# Substitutions in a minibinder against a Myxococcota Bro-N domain protein

A tyrosine set among leucines, a valine and an isoleucine marked the binding site on this target, a Bro-N domain-containing protein from Myxococcota. The starting design, a 71-residue minibinder, laid two helices across that hydrophobic patch and a separate, more polar target helix.

Target sequence: MFEHDPHDHPSDEAWNEATRPPTGVSFIGSFEGRALITCDFDGKPCWLAGEVAAILGIGGASELARRLAIDWAAEARQGVHWVRIGQLELSELRLDLSDRGVVMPSSLAEASSTLLLLEPGIALVAARCSAEQRQASVSRRLLAHLRDRVIPDVAAIRRPSGSPLQREAAAIVRERIELERRRWEYDALAGLCDALADQHEIDPEVIWAYRVVAAEIALCGELWQLKPMIEPGWLSPTQIARRHLGVTAQRVGQVISSTGLRDSKVHSKAVLNKAVGRDRAVVSHLYSPAAVGLIERELRSRGYRRVE

Starting binder: GLTREEVRERLRYLQPIMRAIQKFIDFIEENSDDDDEQAKKILAELRARYKKLNEIDKKLEAEYYELAAEE

Backbone model:
């Protein structure tokens, strides 16, 4: 069989496509003689608040942001109607515009943050401006333009193109580059955790717990709730307590303290855990099967019975 | 000097790293109390590293736009 297909060495264009940032320009259209940039944020069409404000005659991006966040807060939700983007997302947009040869609007060139309006958000803004009467005609025309021209064009751009073989080859290249990018992200975060471990001012157990979080963030694993499934039989004090009648996690913790097992590098490991109903992570420990056996023997010697 | 494409490629490698660090910062801020001294130390180091990378990013962006204007 011939060696792998000729796409082992991606071109600069293939590399750039596969590493496209999550925020970018979908296309540059127009509305009544003005450029209207349609952006993409996590796969959703969106528009710059400053451009929408100018079209609708609202005093600018800052005034529209204030209305969305304050005056219309009961109706406008972050993540649904609008998202705030910062320096990095703006940099991605500016680079994408520059790659396309577009003259950068001065308001975008110097902004440190701005809002993107998602489709429900631009509908809300237009509806509120229609209620203010002065802007009713422009608002209706803008919504019709978006519905009739812009959104269909976004959908057309997203349809697969090229032959089935060309699409399969491109998907393989994208997968390889995505894996390489995730490895760079992990290496960067792991390196920071190593640097923190060297500082001696931070509890090594906390550093190890954050290393697991770093892996979840960078490598797309669902590791936020560390499960004993990675190493079967590793249990938390809560899990051990559930296996016994009338035993709390606090009681198991007292037994663990009496055995010194928390300090064992072989039998105990620190993890970050998020308690139900709380907005913060806490460091907790999982115990090896051998340690669980020792803890359970001590519980039995104190008169506690296992529920199974 | 670097070509415009070489500068753009360096930005494509740098920005995912900065995004990963920002996600880590955001996670810690959302999931720690104001009095968590360990979290404060970690955040300080992450923010210092992000600032360093951001300075490099700004220099590369400036160089990119200069080169793009010459073309």
């Amino acid at each position: 069989m011939f060696e792998h297909d000729p796409h082992d060495h991606p071109s600069d264009e293939a590399w750039n496509e596969a590493t496209r940032p999550p925020t970018g320009v979908s296309f540059i259209g127009s509305f009544e003689g003005r450029a209207l940039i349609t952006c993409d944020f996590d796969g959703k069409p969106c528009w710059l608040a400053g451009e929408v404000a100018a079209i609708l005659g609202i005093g600018g991006a800052s005034e529209l942001a204030r209305r969305l966040a304050i005056d219309w807060a009961a109706e406008a939700r972050q993540g649904v109607h609008w998202v705030r983007i910062g320096q990095l997302e703006l940099s991605e947009l500016r680079l994408d515009l520059s790659d396309r040869g577009v003259v950068m609007p001065s308001s975008l060139a110097e902004a440190s943050s701005t809002l993107l309006l998602l489709e429900p958000g631009i509908a809300l803004v237009a509806a509120r401006c229609s209620a203010e009467q002065r802007q009713a005609s422009v608002s209706r025309r803008l919504l019709a333009h978006l519905r009739d021209r812009v959104i269909p064009d976004v959908a057309a751009i997203r349809r697969p193109s090229g032959s089935p073989l060309q699409r399969e080859a491109a998907a393989i290249v994208r997968e390889r580059i995505e894996l390489e990018r995730r490895r760079w992200e992990y290496d960067a975060l792991a390196g920071l955790c190593d640097a923190l471990a060297d500082q001696h001012e931070i509890d090594p157990e906390v550093i190890w717990a954050y290393r697991v979080v770093a892996a979840e963030i960078a490598l797309c694993g669902e590791l936020w709730q560390l499960k004993p499934m990675i190493e079967p039989g590793w249990l938390s004090p809560t899990q051990i307590a559930r296996r016994h009648l009338g035993v709390t996690a606090q009681r198991v913790g007292q037994v663990i303290s009496s055995t010194g097992l928390r300090d064992s590098k072989v039998h105990s490991k620190a993890v970050l855990n998020k308690a139900v109903g709380r907005d913060r992570a806490v460091v907790s420990h999982l115990y090896s099967p051998a340690a669980v056996g020792l803890i359970e023997r001590e519980l039995r010697s104190r008169g506690y019975r296992r529920v199974e | 000097g670097l070509t415009r494409e070489e500068v753009r490629e360096r930005l494509r490698y740098l920005q995912p790293i900065m995004r990963a660090i920002q996600k880590f910062i955001d996670f810690i801020e959302e999931n720690s109390d104001d009095d968590d001294e360990q979290a404060k130390k970690i955040l300080a180091e992450l923010r210092a590293r992000y600032k360093k990378l951001n300075e490099i990013d700004k220099k590369l962006e400036a160089e990119y736009y200069e080169l793009a204007a010459e073309e």

All structures were predictions, and every effect on binding was computed from them rather than measured. Each variant was built on the best design so far, the incumbent, and compared with it.

## 1. A20L/E45Q

A20L/E45Q underperformed the starting design in silico. Binder A20 had rested against target E185 and L189, while E45 had touched target L196 and hydrogen-bonded to Q199. The variant could not be placed reliably. Leucine may have crowded a space suited to alanine, but neither substitution was tested alone.

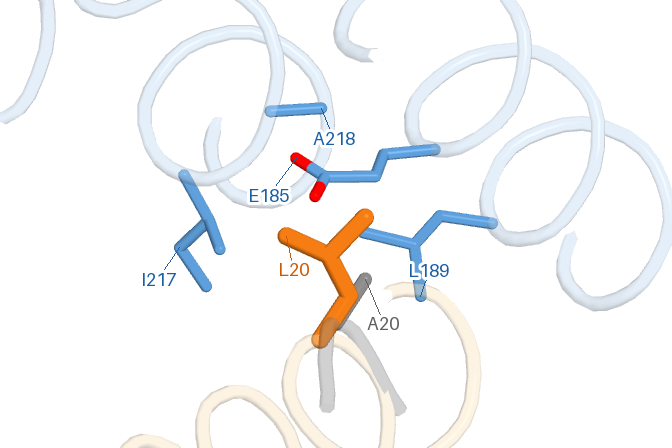
A20L overlaid on the earlier pose, with the old side chain gray, the new one orange, and target E185, L189 and I217 blue. Each close-up shows one of several predicted models, with close polar atoms joined by dashes; the text goes by what most predictions agree on, which may be fewer bonds.

## 2. R12Q

R12Q was predicted to destabilize the complex. The arginine had formed a hydrogen bond to target N16 and a salt bridge with D99. Glutamine is shorter and cannot form a salt bridge, which may explain why no convincing pose emerged.

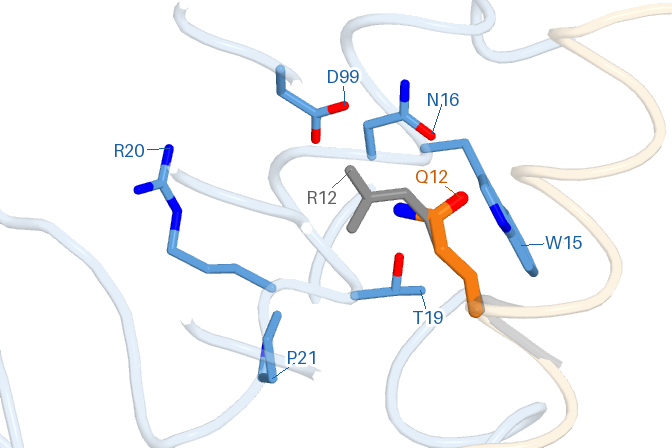
R12Q overlaid on the earlier pose, near target N16, T19 and D99.

## 3. R12H/I17L

With R12H/I17L, predicted affinity decreased. The binding mode was again uncertain, consistent with histidine also failing to replace arginine's reach and charge. Binder I17 had packed against target A188, and its replacement could have contributed.

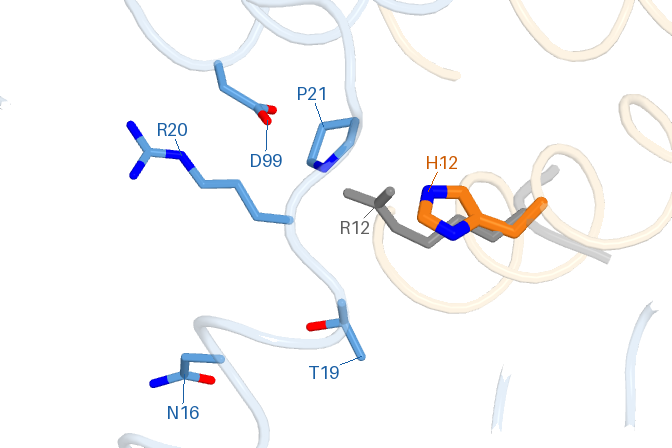
R12H with target N16, T19 and D99.

## 4. Y13E

Y13E ranked better and became the incumbent. The tyrosine had lain against target W15 and W184, whereas glutamate only grazed W184. Elsewhere, binder D57 gained a hydrogen bond to target S91, and binder E61 gained contact with S91 and a salt bridge to R94. Binder Q38 lost its hydrogen bond to the target D203 backbone, and binder I42 left target L196. Removing the ring may have let the binder settle toward the polar helix.

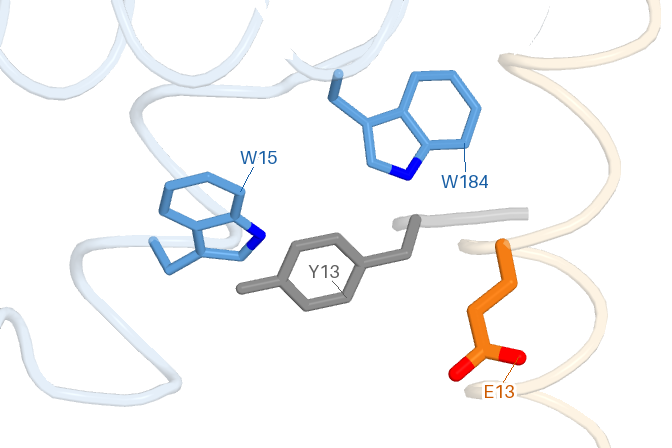
Y13E beside target W15 and W184.

## 5. P16Q/Q38N

P16Q/Q38N ranked far worse than the incumbent. Binder P16 had packed against target W184, and Q38 had lightly touched target I202, D203 and V206. Without a dependable pose for the variant, the contacts could not show which substitution did the damage.

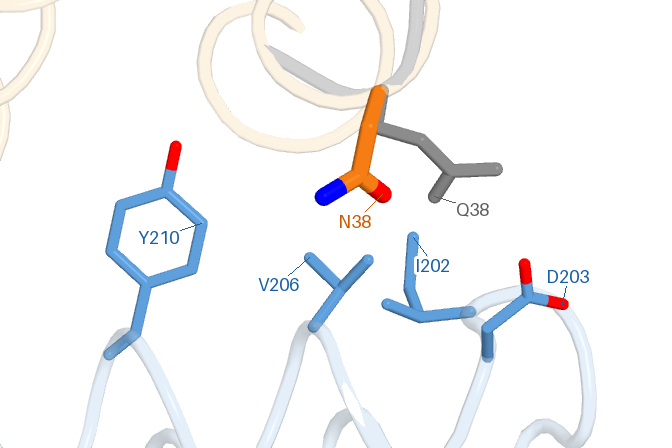
Q38N overlaid on the earlier pose, near target I202, D203 and V206.

## 6. F24V

F24V sharply decreased predicted affinity. The phenylalanine had nestled among target L189, C193, Y210 and V213, and the variant had no well-defined placement. Valine was probably too short to fill this hydrophobic patch, and its branched side chain is also less favorable in a helix.

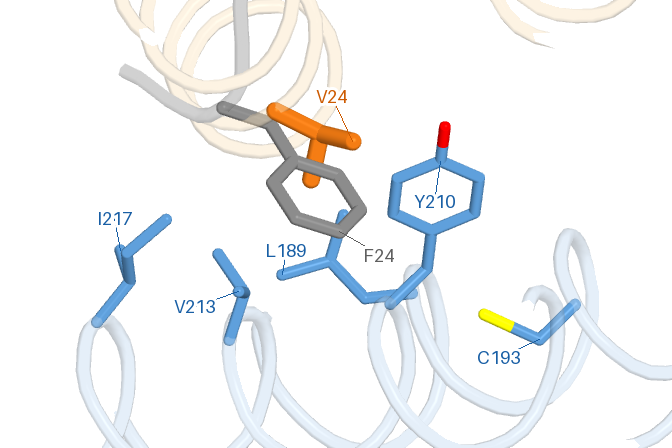
F24V among target L189, C193, Y210 and V213.

## 7. A20L/F27H

A20L/F27H was predicted to destabilize the complex severely. Binder A20 had contacted target L189, and F27 had covered target V213. As with the earlier A20L variant, no trustworthy pose was found. Crowding at position 20 would fit both results, although the more polar histidine may have added to the loss.

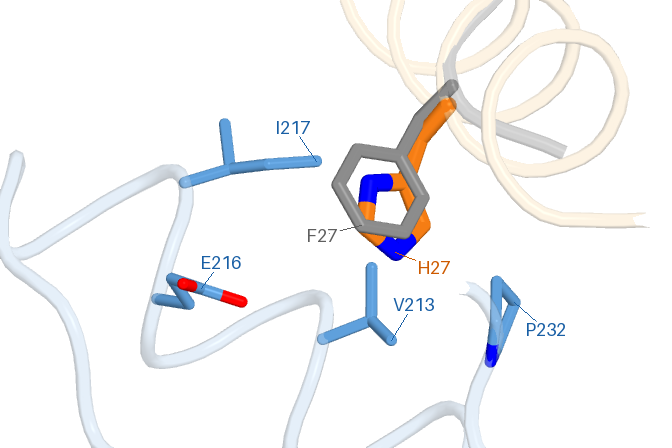
F27H overlaid on the earlier pose, near target V213, E216 and I217.

## 8. Q15H/D26N

Q15H/D26N outperformed the incumbent in silico, and both substitutions were carried forward. H15 kept glutamine's contact with target L88 and hydrogen bond to S91, while adding packing against S91 and E92. Binder D57 gained a hydrogen bond to target Q87, and the Q38 and I42 contacts lost with Y13E returned. Position 26 had no persistent target contact before or after, so histidine offered the more visible explanation, but its effect was not isolated.

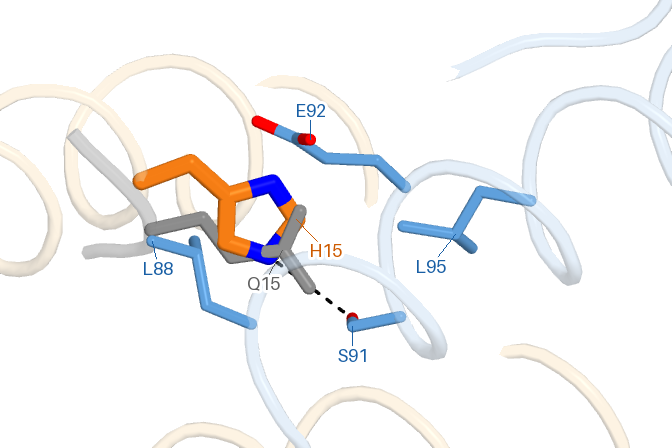
Q15H with target L88, S91 and E92.

## 9. F27L/E61S

F27L/E61S ranked far worse. L27 still met target V213 and also reached I217. Binder E61, however, had hydrogen-bonded to target Q87 and S91 and paired with R94, whereas serine merely brushed S91. Losing that polar network was a plausible cause, though F27L could not be excluded.

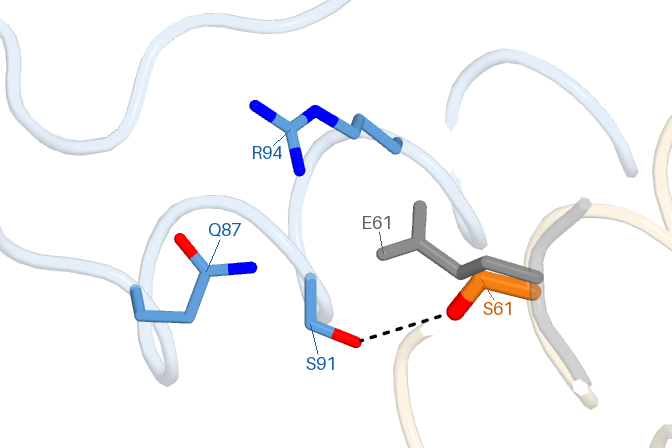
E61S facing target Q87, S91 and R94.

## 10. K41I

K41I left predicted affinity essentially unchanged and was not kept. Both side chains packed against target I202, suggesting that a hydrocarbon surface served here with or without a charge.

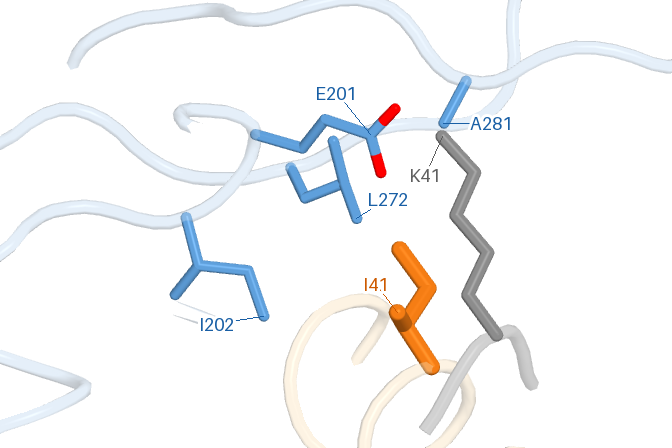
K41I near target E201 and I202.

## 11. E61L/Y64F

E61L/Y64F underperformed by a wide margin in silico. L61 lay against target R94 and L95 but could not reproduce glutamate's hydrogen bonds or salt bridge. F64 contacted target L95, S98 and D99, yet lost tyrosine's hydrogen bond to D99. Nonpolar contact apparently did not compensate for the polar bonds, in line with the E61S variant.

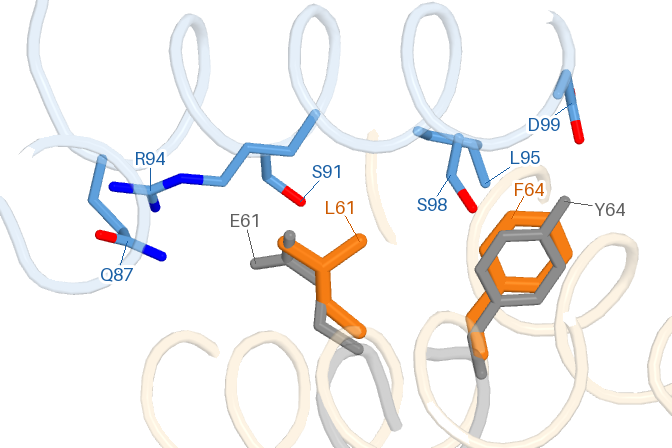
E61L/Y64F along target Q87, S91, R94, L95 and D99.

## 12. R4E/A39Y

Predicted affinity decreased with R4E/A39Y. Binder R4 had skimmed target S98, and A39 had skimmed target Y210; neither replacement held a lasting contact. Binder Y64 also lost its hold on target L95 and D99, so the cost may have been indirect.

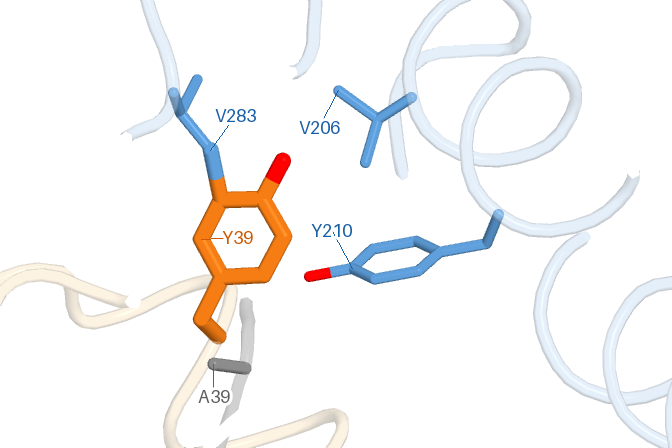
A39Y near target V206 and Y210.

## 13. F27E/E45Q

F27E/E45Q ranked worse. Binder F27 and E45 had leaned on target V213 and L196, respectively, and both contacts disappeared. The binder shifted, with I17 leaving target A188 and A20 leaving target E185 and L189. A carboxylate probably suited the hydrophobic patch poorly, but E45Q, also present in variant 1, may have shared responsibility.

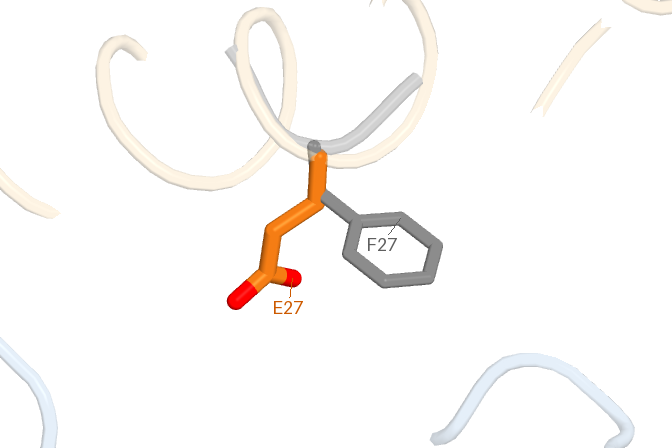
F27E with the old binder overlaid on the new pose and no target residue close enough to draw.

## 14. R4Q/Q22F

R4Q/Q22F was predicted to destabilize the complex greatly. Q4 made no sustained target contact. Binder Q22 had only grazed target L88 and E89, whereas phenylalanine packed against target W15, A18 and T19. Binder R19 lost target P22, and Y64 again lost target L95 and D99, while gaining S98. The new aromatic contacts may have come at the expense of the existing fit.

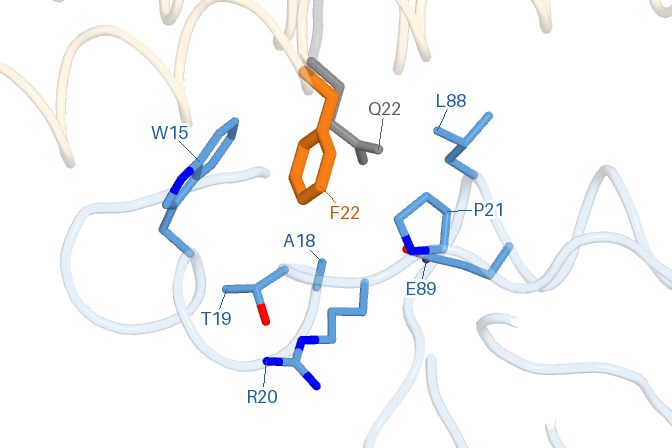
Q22F with target W15, A18, T19, L88 and E89.

## 15. P16S/R49H

P16S/R49H increased predicted affinity and became the incumbent. Proline had scarcely touched target E185, whereas S16 hydrogen-bonded to it. H49 preserved arginine's packing against target L192, and binder R12 gained contact with target T19. The new hydrogen bond and the removal of a proline from a helix could both have helped, although the substitutions were not separated.

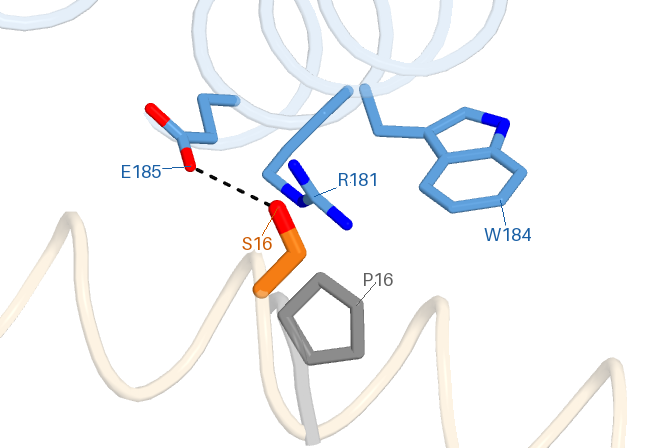
P16S beside target R181, W184 and E185.

## 16. L46A

L46A underperformed the incumbent in silico. Leucine had packed against target L192, which alanine hardly reached. Binder I21 also lost L192, while F24 gained it and lost target C193. L46 therefore seemed to support the surrounding hydrophobic cluster.

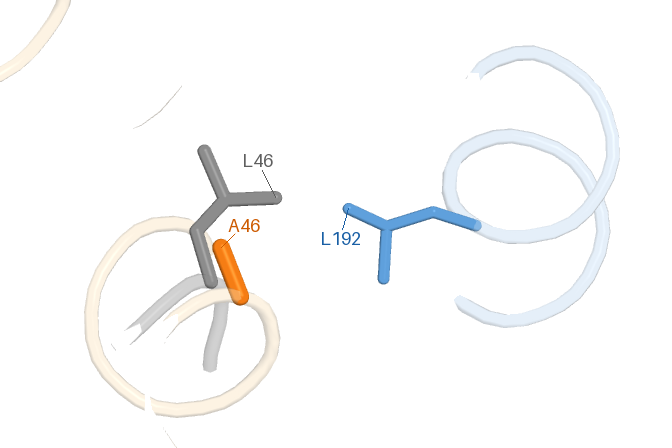
L46A opposite target L192.

## The resulting design

Variant 15 was the best overall and ranked far better than the start, with a confidently predicted interface. It carried Y13E/Q15H/P16S/D26N/R49H.

Final binder: GLTREEVRERLRELHSIMRAIQKFINFIEENSDDDDEQAKKILAELRAHYKKLNEIDKKLEAEYYELAAEE

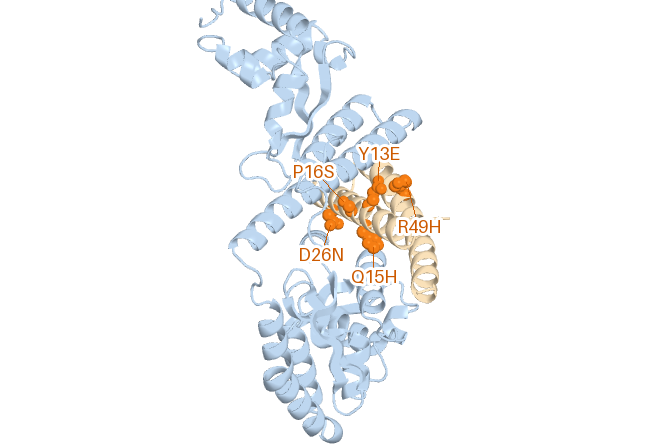
The final complex, with the target pale blue, the binder pale orange and the substituted side chains as orange spheres.

## What the target wanted from a binder

At the hydrophobic patch, the predictions favored a large aromatic at binder position 24, against target L189, C193, Y210 and V213, and leucine over alanine at 46, against target L192. The best design also kept a small residue at 20 and phenylalanine at 27, though the evidence for these came from paired substitutions.

Along the polar helix, the predictions favored hydrogen bonding and complementary charge: binder E61 facing target Q87, S91 and R94, binder Y64 facing D99, and binder H15 facing S91. These preferences also rested on pairs, as did that for binder S16 beside target E185. Single substitutions supported arginine over glutamine at 12 and glutamate over tyrosine at 13.

The predictions disfavored shrinking the hydrophobic anchors, and variants that put polar residues at 27, stripped the polar bonds from 61 and 64, or added bulk at 20, 22 or 39.